Side-chain replacements in a nanobody against a Hymenobacter DUF1735 protein

The target was a DUF1735 domain-containing protein from Hymenobacter: MTMFRTLKIGITTALAATAGLLTSCLQAPDYPTAPQINFKELKVDRYNFGIGYTPVDSVRLTIDFTDGDGDLGLSITGDQEAPYNPTKPDGTYNRTTHNYFITPYKRTNPNSPFEAVATSSTGEYNSRFPPLFSADAKPGPLKGTLTLTTPFFLGTPFRPGDEVRFEVTIMDRALNESNKITTSSYIVEKP

The starting binder was a 124-residue nanobody: QVKLEESGGGSVQTGGSLRLTCAASGRTLFPFAVGWFRQAPGKEREFVSGIDWDGSYTGYADSVKGRFTISRDNAKNTVDLQMNSLKPEDTAIYYCAARKGGPLSADEPFYQYWGQGTQVTVSS

Structure prediction before any mutation:
Amino acid sequence: MTMFRTLKIGITTALAATAGLLTSCLQAPDYPTAPQINFKELKVDRYNFGIGYTPVDSVRLTIDFTDGDGDLGLSITGDQEAPYNPTKPDGTYNRTTHNYFITPYKRTNPNSPFEAVATSSTGEYNSRFPPLFSADAKPGPLKGTLTLTTPFFLGTPFRPGDEVRFEVTIMDRALNESNKITTSSYIVEKP
Amino acid sequence: QVKLEESGGGSVQTGGSLRLTCAASGRTLFPFAVGWFRQAPGKEREFVSGIDWDGSYTGYADSVKGRFTISRDNAKNTVDLQMNSLKPEDTAIYYCAARKGGPLSADEPFYQYWGQGTQVTVSS
């Protein structure tokens, strides 16, 4: 009891700081309606499988993310009903079946612009990442890292000497798409 | 281009087991996600199980969870489906399929390479 009274008297500076903090706490920040991402790391590992087999570059891409309501992830084997159905009623690709969007870019020399790499099918590099939180997670903003590893055969779509980078977005279950990020680049090694 | 061939199909009694193997030639399976699909007579082909290119994620249809186990062996260039506690409703032609350039999907349009299929018959 007596210690608390002494602390009250000595808190003239603390009361001013507390009033400032209370004012800041009463001004809750706006939660974003979409997830936010930042590039963290790109790591590339070359794998060889012996005679007669084309080498593979394993591209490991790590991002940081935040999401205000923690609604990230789609079940790999579930989530097949609208809006997450794999195809639209006309049979064409439904982009909202995926929640991780990656676009590869390349250039053949440093004086050329990066150009998007042609895909053999729409959404070729798009994917689902599963739910990132457990049922026991406390309510509130979710933040963390997400790592996706994408393998590429040497020679297609990237040849030795090409400089490669990626553009990435993610999407929450409410269909809000994140800001777009661009990774660092790497040079494709010769065999 | 990768060529896929299924083996290990056959007939078994209810409660029995079979092990299916998807063997690849022409290219390594290492960069591919591999899925098993099945088609019973008069029904649409459905996803059964799948495994990511590095084995980090496996998926199962609800109807086979706890009974089927998928695995891959990159040194042998194979993907196996161990099927235990088989039921008559598991009777179908089983297909393996490979998806280039992307992670595992339960959706057959995302798979570019398909085997010819192997029959599994489960009798009462």

Residues are numbered sequentially along each chain, not by an antibody scheme. All structures and binding outcomes here were computed, and none was measured.

The site spanned several target strands and loops. The nanobody's first binding loop, CDR1, lay on target Tyr47, Phe49, Val56, Pro151 and Phe153. CDR2 met target Ile76, Thr149 and Pro151, while CDR3 reached target Pro86, Tyr93, His98 and the loop around Glu124. Each mutant was built on the working design, the best up to that point, and compared with it.

The first mutant changed proline 31 to leucine in CDR1, where the proline rested on target Val56, Pro151 and Phe153. Predicted binding went down. No reliable pose emerged, so the leucine's contacts were unknown, but the compact, rigid proline may have fitted this hydrophobic patch better.

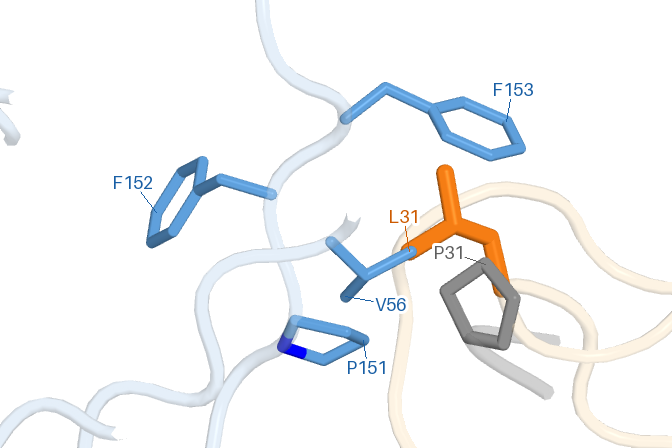
Proline 31 to leucine near target Val56, Pro151 and Phe153, with the old side chain gray, the new one orange and target residues blue. Only one of the repeated predictions is pictured each time, with dashes for its possible hydrogen bonds; the text goes by what most predictions agree on, which may be fewer bonds.

Next came threonine 28 to leucine in CDR1 and arginine 99 to lysine in CDR3. The threonine had touched target Phe49 and Phe153, and the arginine had hydrogen-bonded to the backbone of target Glu124 and Asn126. Predicted affinity stood far above that of the starting binder, and this became the working design. Leu28 lay against target Phe49 and Tyr53, aromatic partners suited to a hydrocarbon side chain. Lys99 had no lasting contact, but binder Lys100 and Asp107 gained hydrogen bonds to target Ser120 and Gln80 respectively, and binder Phe110 reached target Thr97. CDR3 may have settled more favorably, though neither replacement could be credited alone.

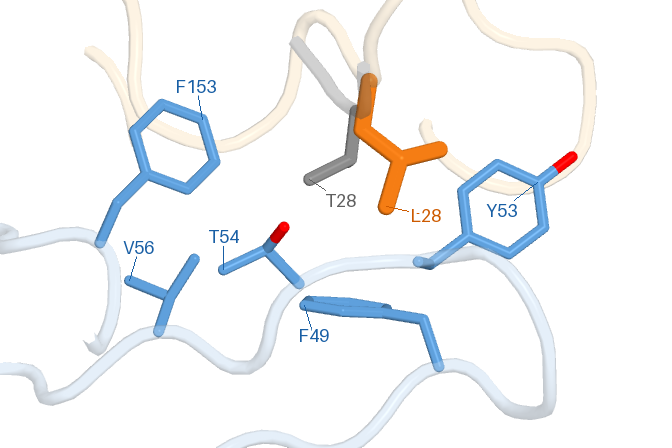
Threonine 28 to leucine near target Phe49, Tyr53 and Phe153.

Another mutant combined lysine 100 to arginine with glycine 101 to asparagine in CDR3. Besides bonding to target Ser120, the lysine formed a salt bridge with Glu124; the glycine only grazed target Glu124, Tyr125, Thr150 and Pro151. The pair was predicted to strongly disfavor complex formation. Asn101 hydrogen-bonded to target Glu124 and leaned on Tyr125, but Arg100 merely brushed target Thr156, and binder Trp53 left target Ser58. The asparagine may have crowded its neighbor out.

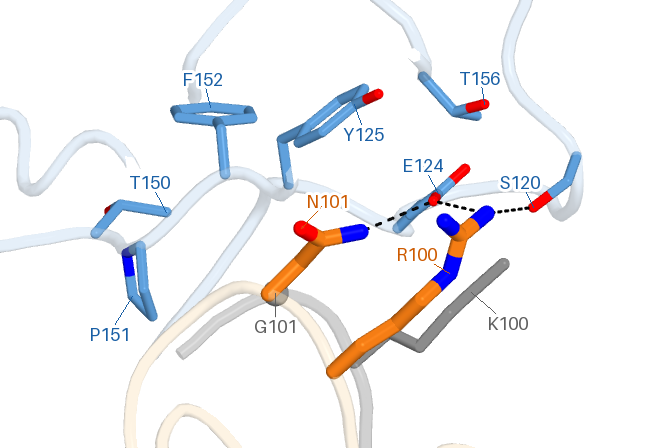
Lysine 100 to arginine and glycine 101 to asparagine near target Ser120, Glu124, Tyr125 and Thr156.

Glycine 101 to asparagine was also paired with phenylalanine 110 to methionine, replacing a CDR3 ring that lay against target Pro86, Tyr93, Thr97 and His98. Modelled binding was much worse. Asn101 made the same contacts as before, while Met110 kept only target His98. Binder Phe30 lost target Val56, and binder Asp107 lost its bond to target Gln80. Crowding at 101, the loss of a broad aromatic face, or both could have been responsible.

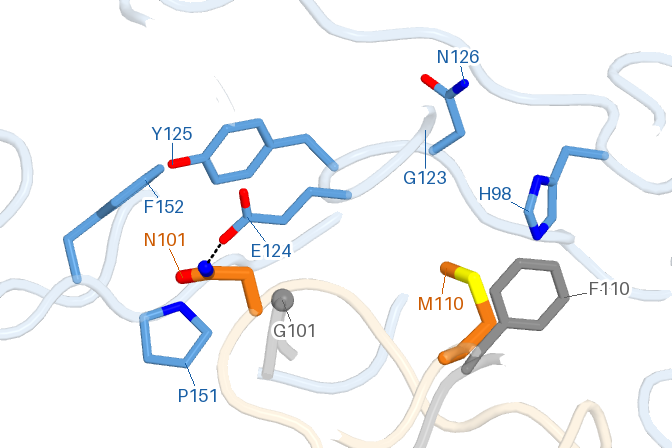
Glycine 101 to asparagine and phenylalanine 110 to methionine near target His98, Glu124 and Tyr125.

Lysine 100 to arginine was then made alone, at the contact with target Ser120 and Glu124. Predicted binding held about steady, and the working design stayed. Although the pose shifted, arginine kept both the hydrogen bond and the salt bridge. Either positive side chain apparently served, which pointed to Asn101 in the earlier loss with Arg100.

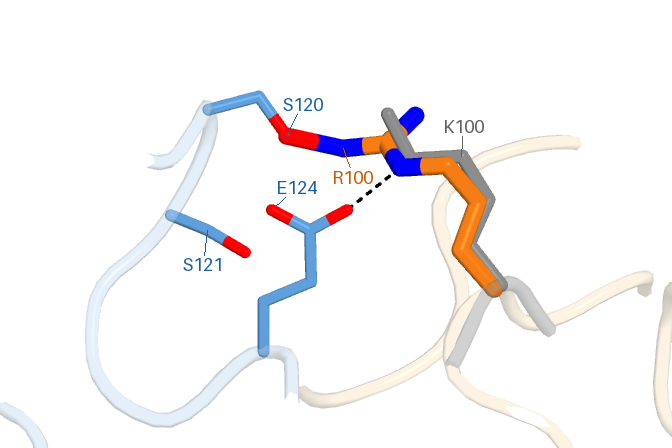
Lysine 100 to arginine near target Ser120, Ser121 and Glu124.

Lysine 100 to isoleucine put a hydrocarbon in place of that same polar contact. The predicted change in binding was a decrease. Ile100 settled on target Phe153, which probably did not repay the lost hydrogen bond and charge pairing.

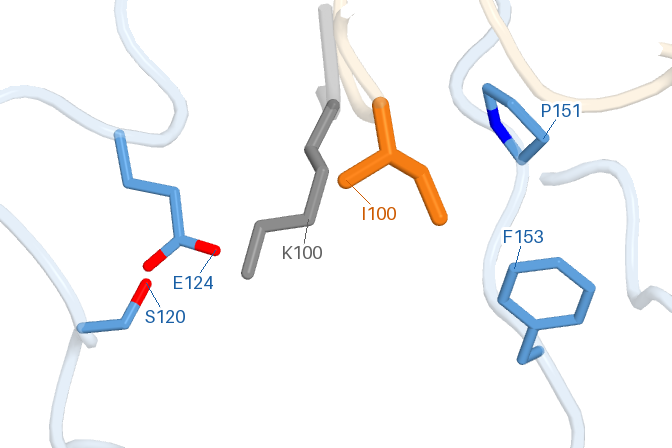
Lysine 100 to isoleucine near target Ser120, Glu124 and Phe153.

Lysine 100 to asparagine came with aspartate 107 to histidine. The lysine had engaged target Ser120 and Glu124, and the CDR3 aspartate had bonded to target Gln80 and touched Pro86. With both replacements, predicted binding fell sharply. Asn100 lay on target Phe153, and His107 kept only target Pro86. The pose moved: binder Tyr60 gained a backbone hydrogen bond with target Thr77, but binder Phe30, Pro31 and Trp53 lost their respective links to target Val56, Pro151 and Thr149. Removing polar anchors may have unsettled the wider interface.

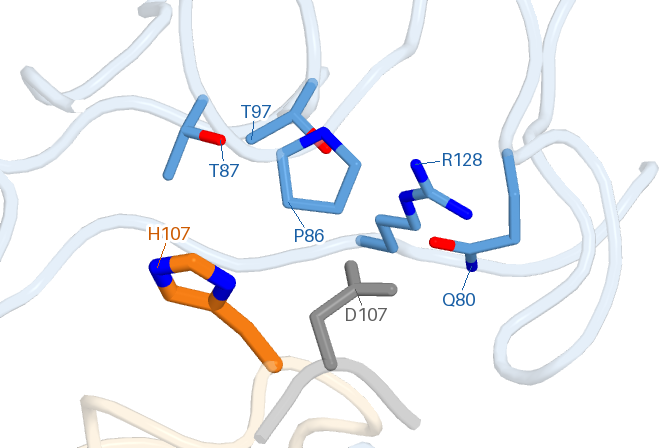
Aspartate 107 to histidine near target Gln80 and Pro86.

Glycine 101 to alanine added just a methyl group where the binder skimmed target Glu124 and Tyr125. Computed affinity stood far below that of the working design. Ala101 touched target Glu124, but the pose shifted, binder Trp53 lost its bond to the target Thr149 backbone, and binder Phe110 left target Thr97. As with asparagine, the loop seemed to need glycine's small size or backbone freedom.

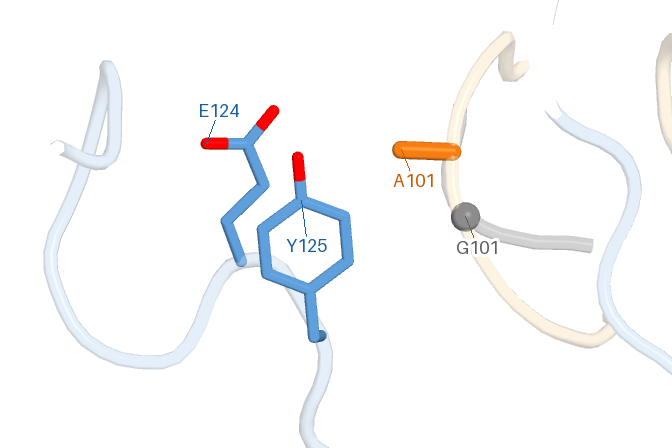
Glycine 101 to alanine near target Glu124 and Tyr125.

Arginine 27 to lysine and aspartate 107 to glutamate both conserved charge. The CDR1 arginine had lain on target Phe153, and the aspartate had met target Gln80 and Pro86. Together they likely disfavored complex formation. Glu107 kept those contacts in a shifted pose, while Lys27 scarcely reached the ring. Arginine's flat end may have suited phenylalanine better, though the longer glutamate could also have contributed.

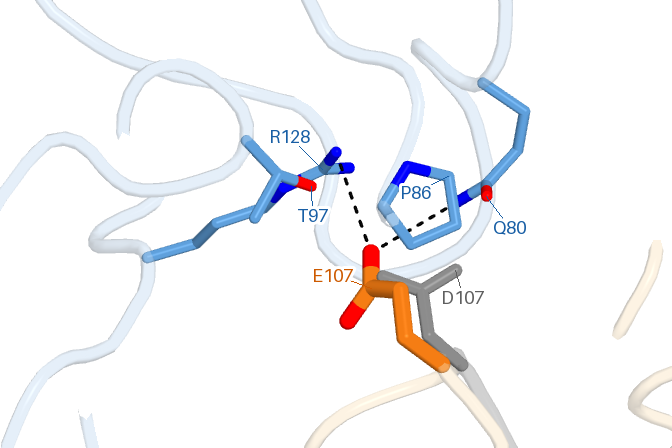
Aspartate 107 to glutamate near target Gln80 and Pro86.

Phenylalanine 32 to tyrosine in CDR1 accompanied glutamate 108 to alanine in CDR3. The phenylalanine touched target Phe153, and the glutamate had no stable partner on the target. Predicted binding was better, and both replacements entered the working design. Tyr32 still touched that ring and Ala108 remained free, so the contacts did not explain the gain.

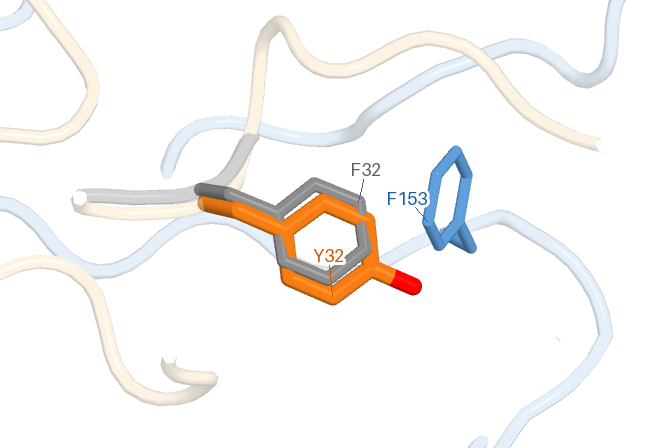
Phenylalanine 32 to tyrosine near target Phe153.

Leucine 104 to isoleucine reshaped a CDR3 side chain resting on target Ile76. Modelled binding was essentially unchanged, and leucine was retained. Isoleucine made the same contact, suggesting that this hydrophobic spot accepted either branching pattern.

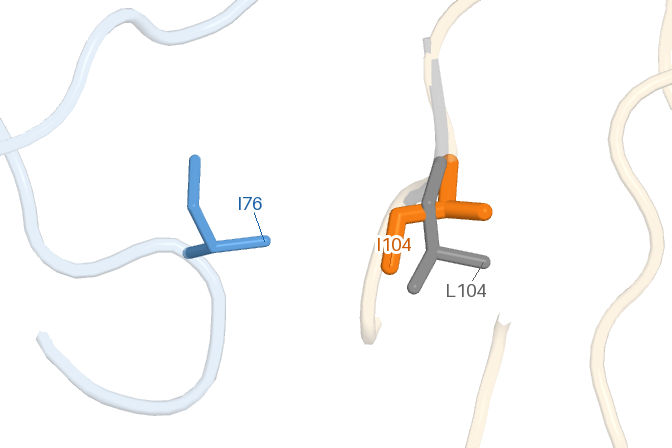
Leucine 104 to isoleucine near target Ile76.

The next mutant carried leucine 28 to threonine and proline 109 to valine. The leucine had touched target Phe49 and Tyr53, and the CDR3 proline target Thr87. No clear change in binding was predicted, so neither was adopted. Thr28 returned to target Phe49 and Phe153, and Val109 kept target Thr87. Unless valine masked a loss, Leu28 was probably not the main source of the earlier large gain.

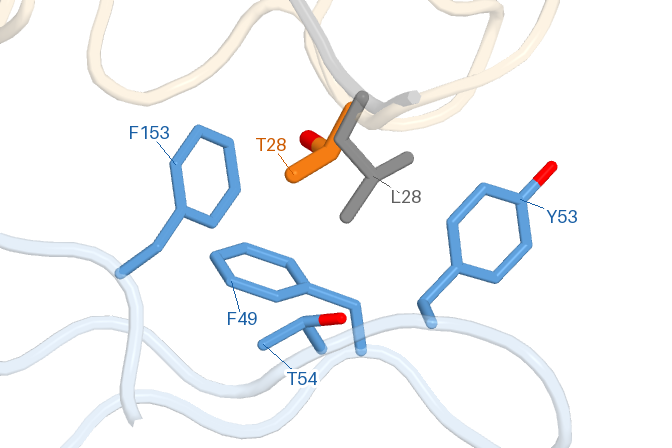
Leucine 28 to threonine near target Phe49, Tyr53 and Phe153.

Tyrosine 57 to alanine was combined with aspartate 107 to tryptophan. The CDR2 tyrosine had covered target Ile76, and the aspartate had met target Gln80 and Pro86. Binding was predicted to go down. Ala57 made no lasting contact, and Trp107 touched target Pro86 without bonding to Gln80. Either the lost packing or the lost hydrogen bond could have mattered.

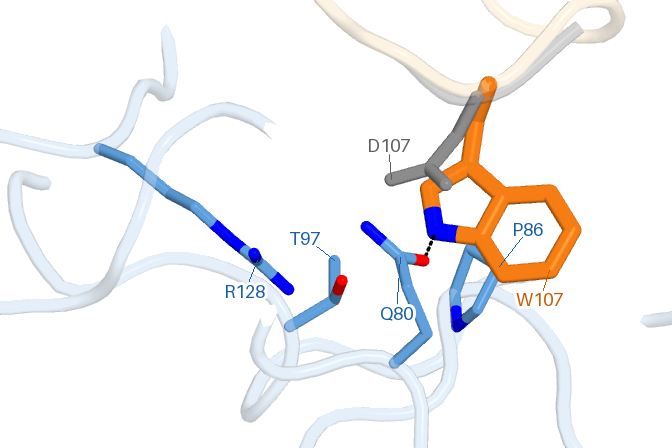
Aspartate 107 to tryptophan near target Gln80 and Pro86.

Leucine 28 to threonine, at target Phe49 and Tyr53, was tried again with lysine 100 to leucine, at target Ser120 and Glu124. Predicted affinity stood far below that of the working design. Thr28 behaved as before, while Leu100 lay on target Phe153, as isoleucine and asparagine had. Since Thr28 had been tolerated alongside Val109, losing the lysine's polar contacts was the likelier cause.

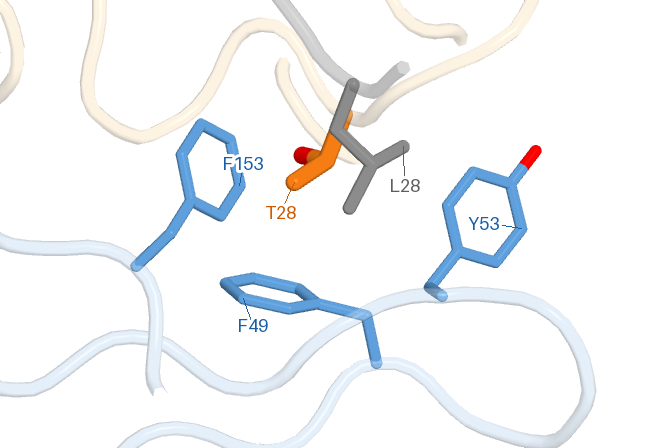
Leucine 28 to threonine near target Phe49, Tyr53 and Phe153.

Proline 103 to histidine replaced a CDR3 residue touching target Ser127 and Leu148. It was predicted to favor complex formation and joined the working design. His103 gave up target Ser127, kept Leu148 and hydrogen-bonded to the backbone of Thr149. A ring able both to pack and to bond to this target strand plausibly explained the gain, since proline cannot donate a hydrogen bond.

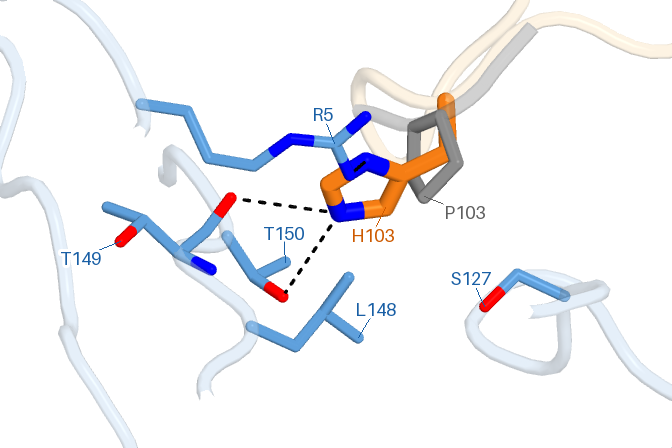
Proline 103 to histidine near target Ser127, Leu148 and Thr149.

Aspartate 54 to tryptophan in CDR2 was joined by phenylalanine 110 to isoleucine. The aspartate had only brushed target Met3, whereas the phenylalanine lay against target Pro86, Tyr93, Thr97 and His98. Modelled binding was much worse. Neither new side chain held a steady contact, and binder Lys100 lost its bond to target Ser120. As with methionine, losing the ring at 110 was a plausible cause, but it was not tested alone.

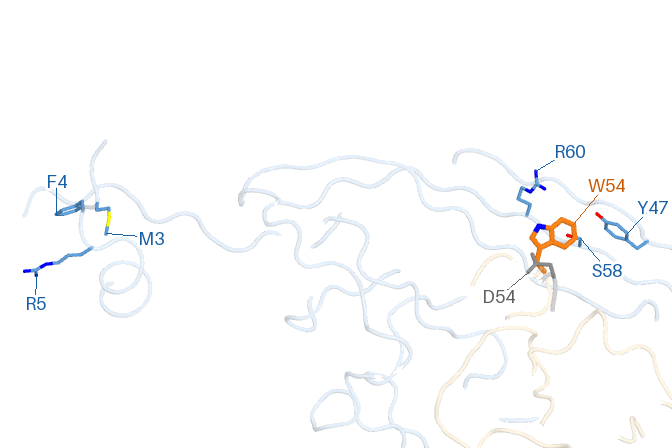
Aspartate 54 to tryptophan near target Met3, Phe4 and Arg5.

The best design overall carried threonine 28 to leucine, phenylalanine 32 to tyrosine, arginine 99 to lysine, proline 103 to histidine and glutamate 108 to alanine. It had a confidently modelled interface and was predicted to bind far better than the starting nanobody.

Its sequence was: QVKLEESGGGSVQTGGSLRLTCAASGRLLFPYAVGWFRQAPGKEREFVSGIDWDGSYTGYADSVKGRFTISRDNAKNTVDLQMNSLKPEDTAIYYCAAKKGGHLSADAPFYQYWGQGTQVTVSS

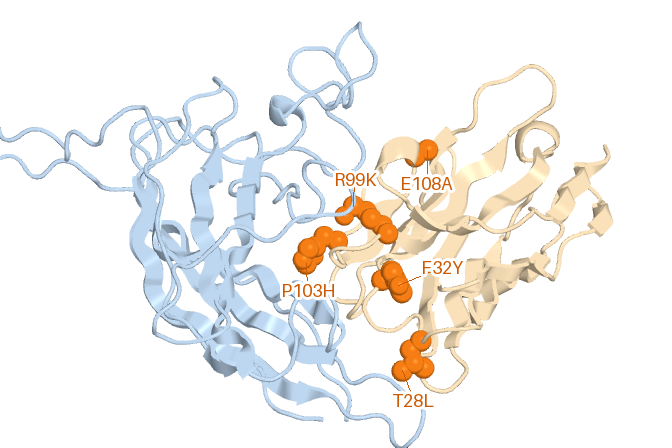
The whole final complex, with the target pale blue, the binder pale orange and side chains that differ from the start as orange spheres.

For this target, the predictions favored a largely hydrophobic CDR1 surface, with binder Leu28, Phe30, Pro31 and Tyr32, flanked by Arg27, covering the patch around target Phe49, Val56 and Phe153. At target Ile76 they favored binder Tyr57 with leucine or isoleucine at 104. Binder Trp53 and His103 supplied rings that packed on the strand around target Thr149 and bonded to its backbone.

In CDR3, the predictions also favored lysine or arginine at 100, facing target Ser120 and Glu124, and glycine at 101. Asp107 near target Pro86 and Phe110 against target Tyr93 and His98 were worth keeping, although the evidence came only from paired replacements, as it did for Arg27, Tyr57 and the adopted Leu28, Tyr32, Lys99 and Ala108. The changes to avoid were leucine at 31, an uncharged residue at 100, added bulk at 101 and, less certainly, loss of the aromatic ring at 110.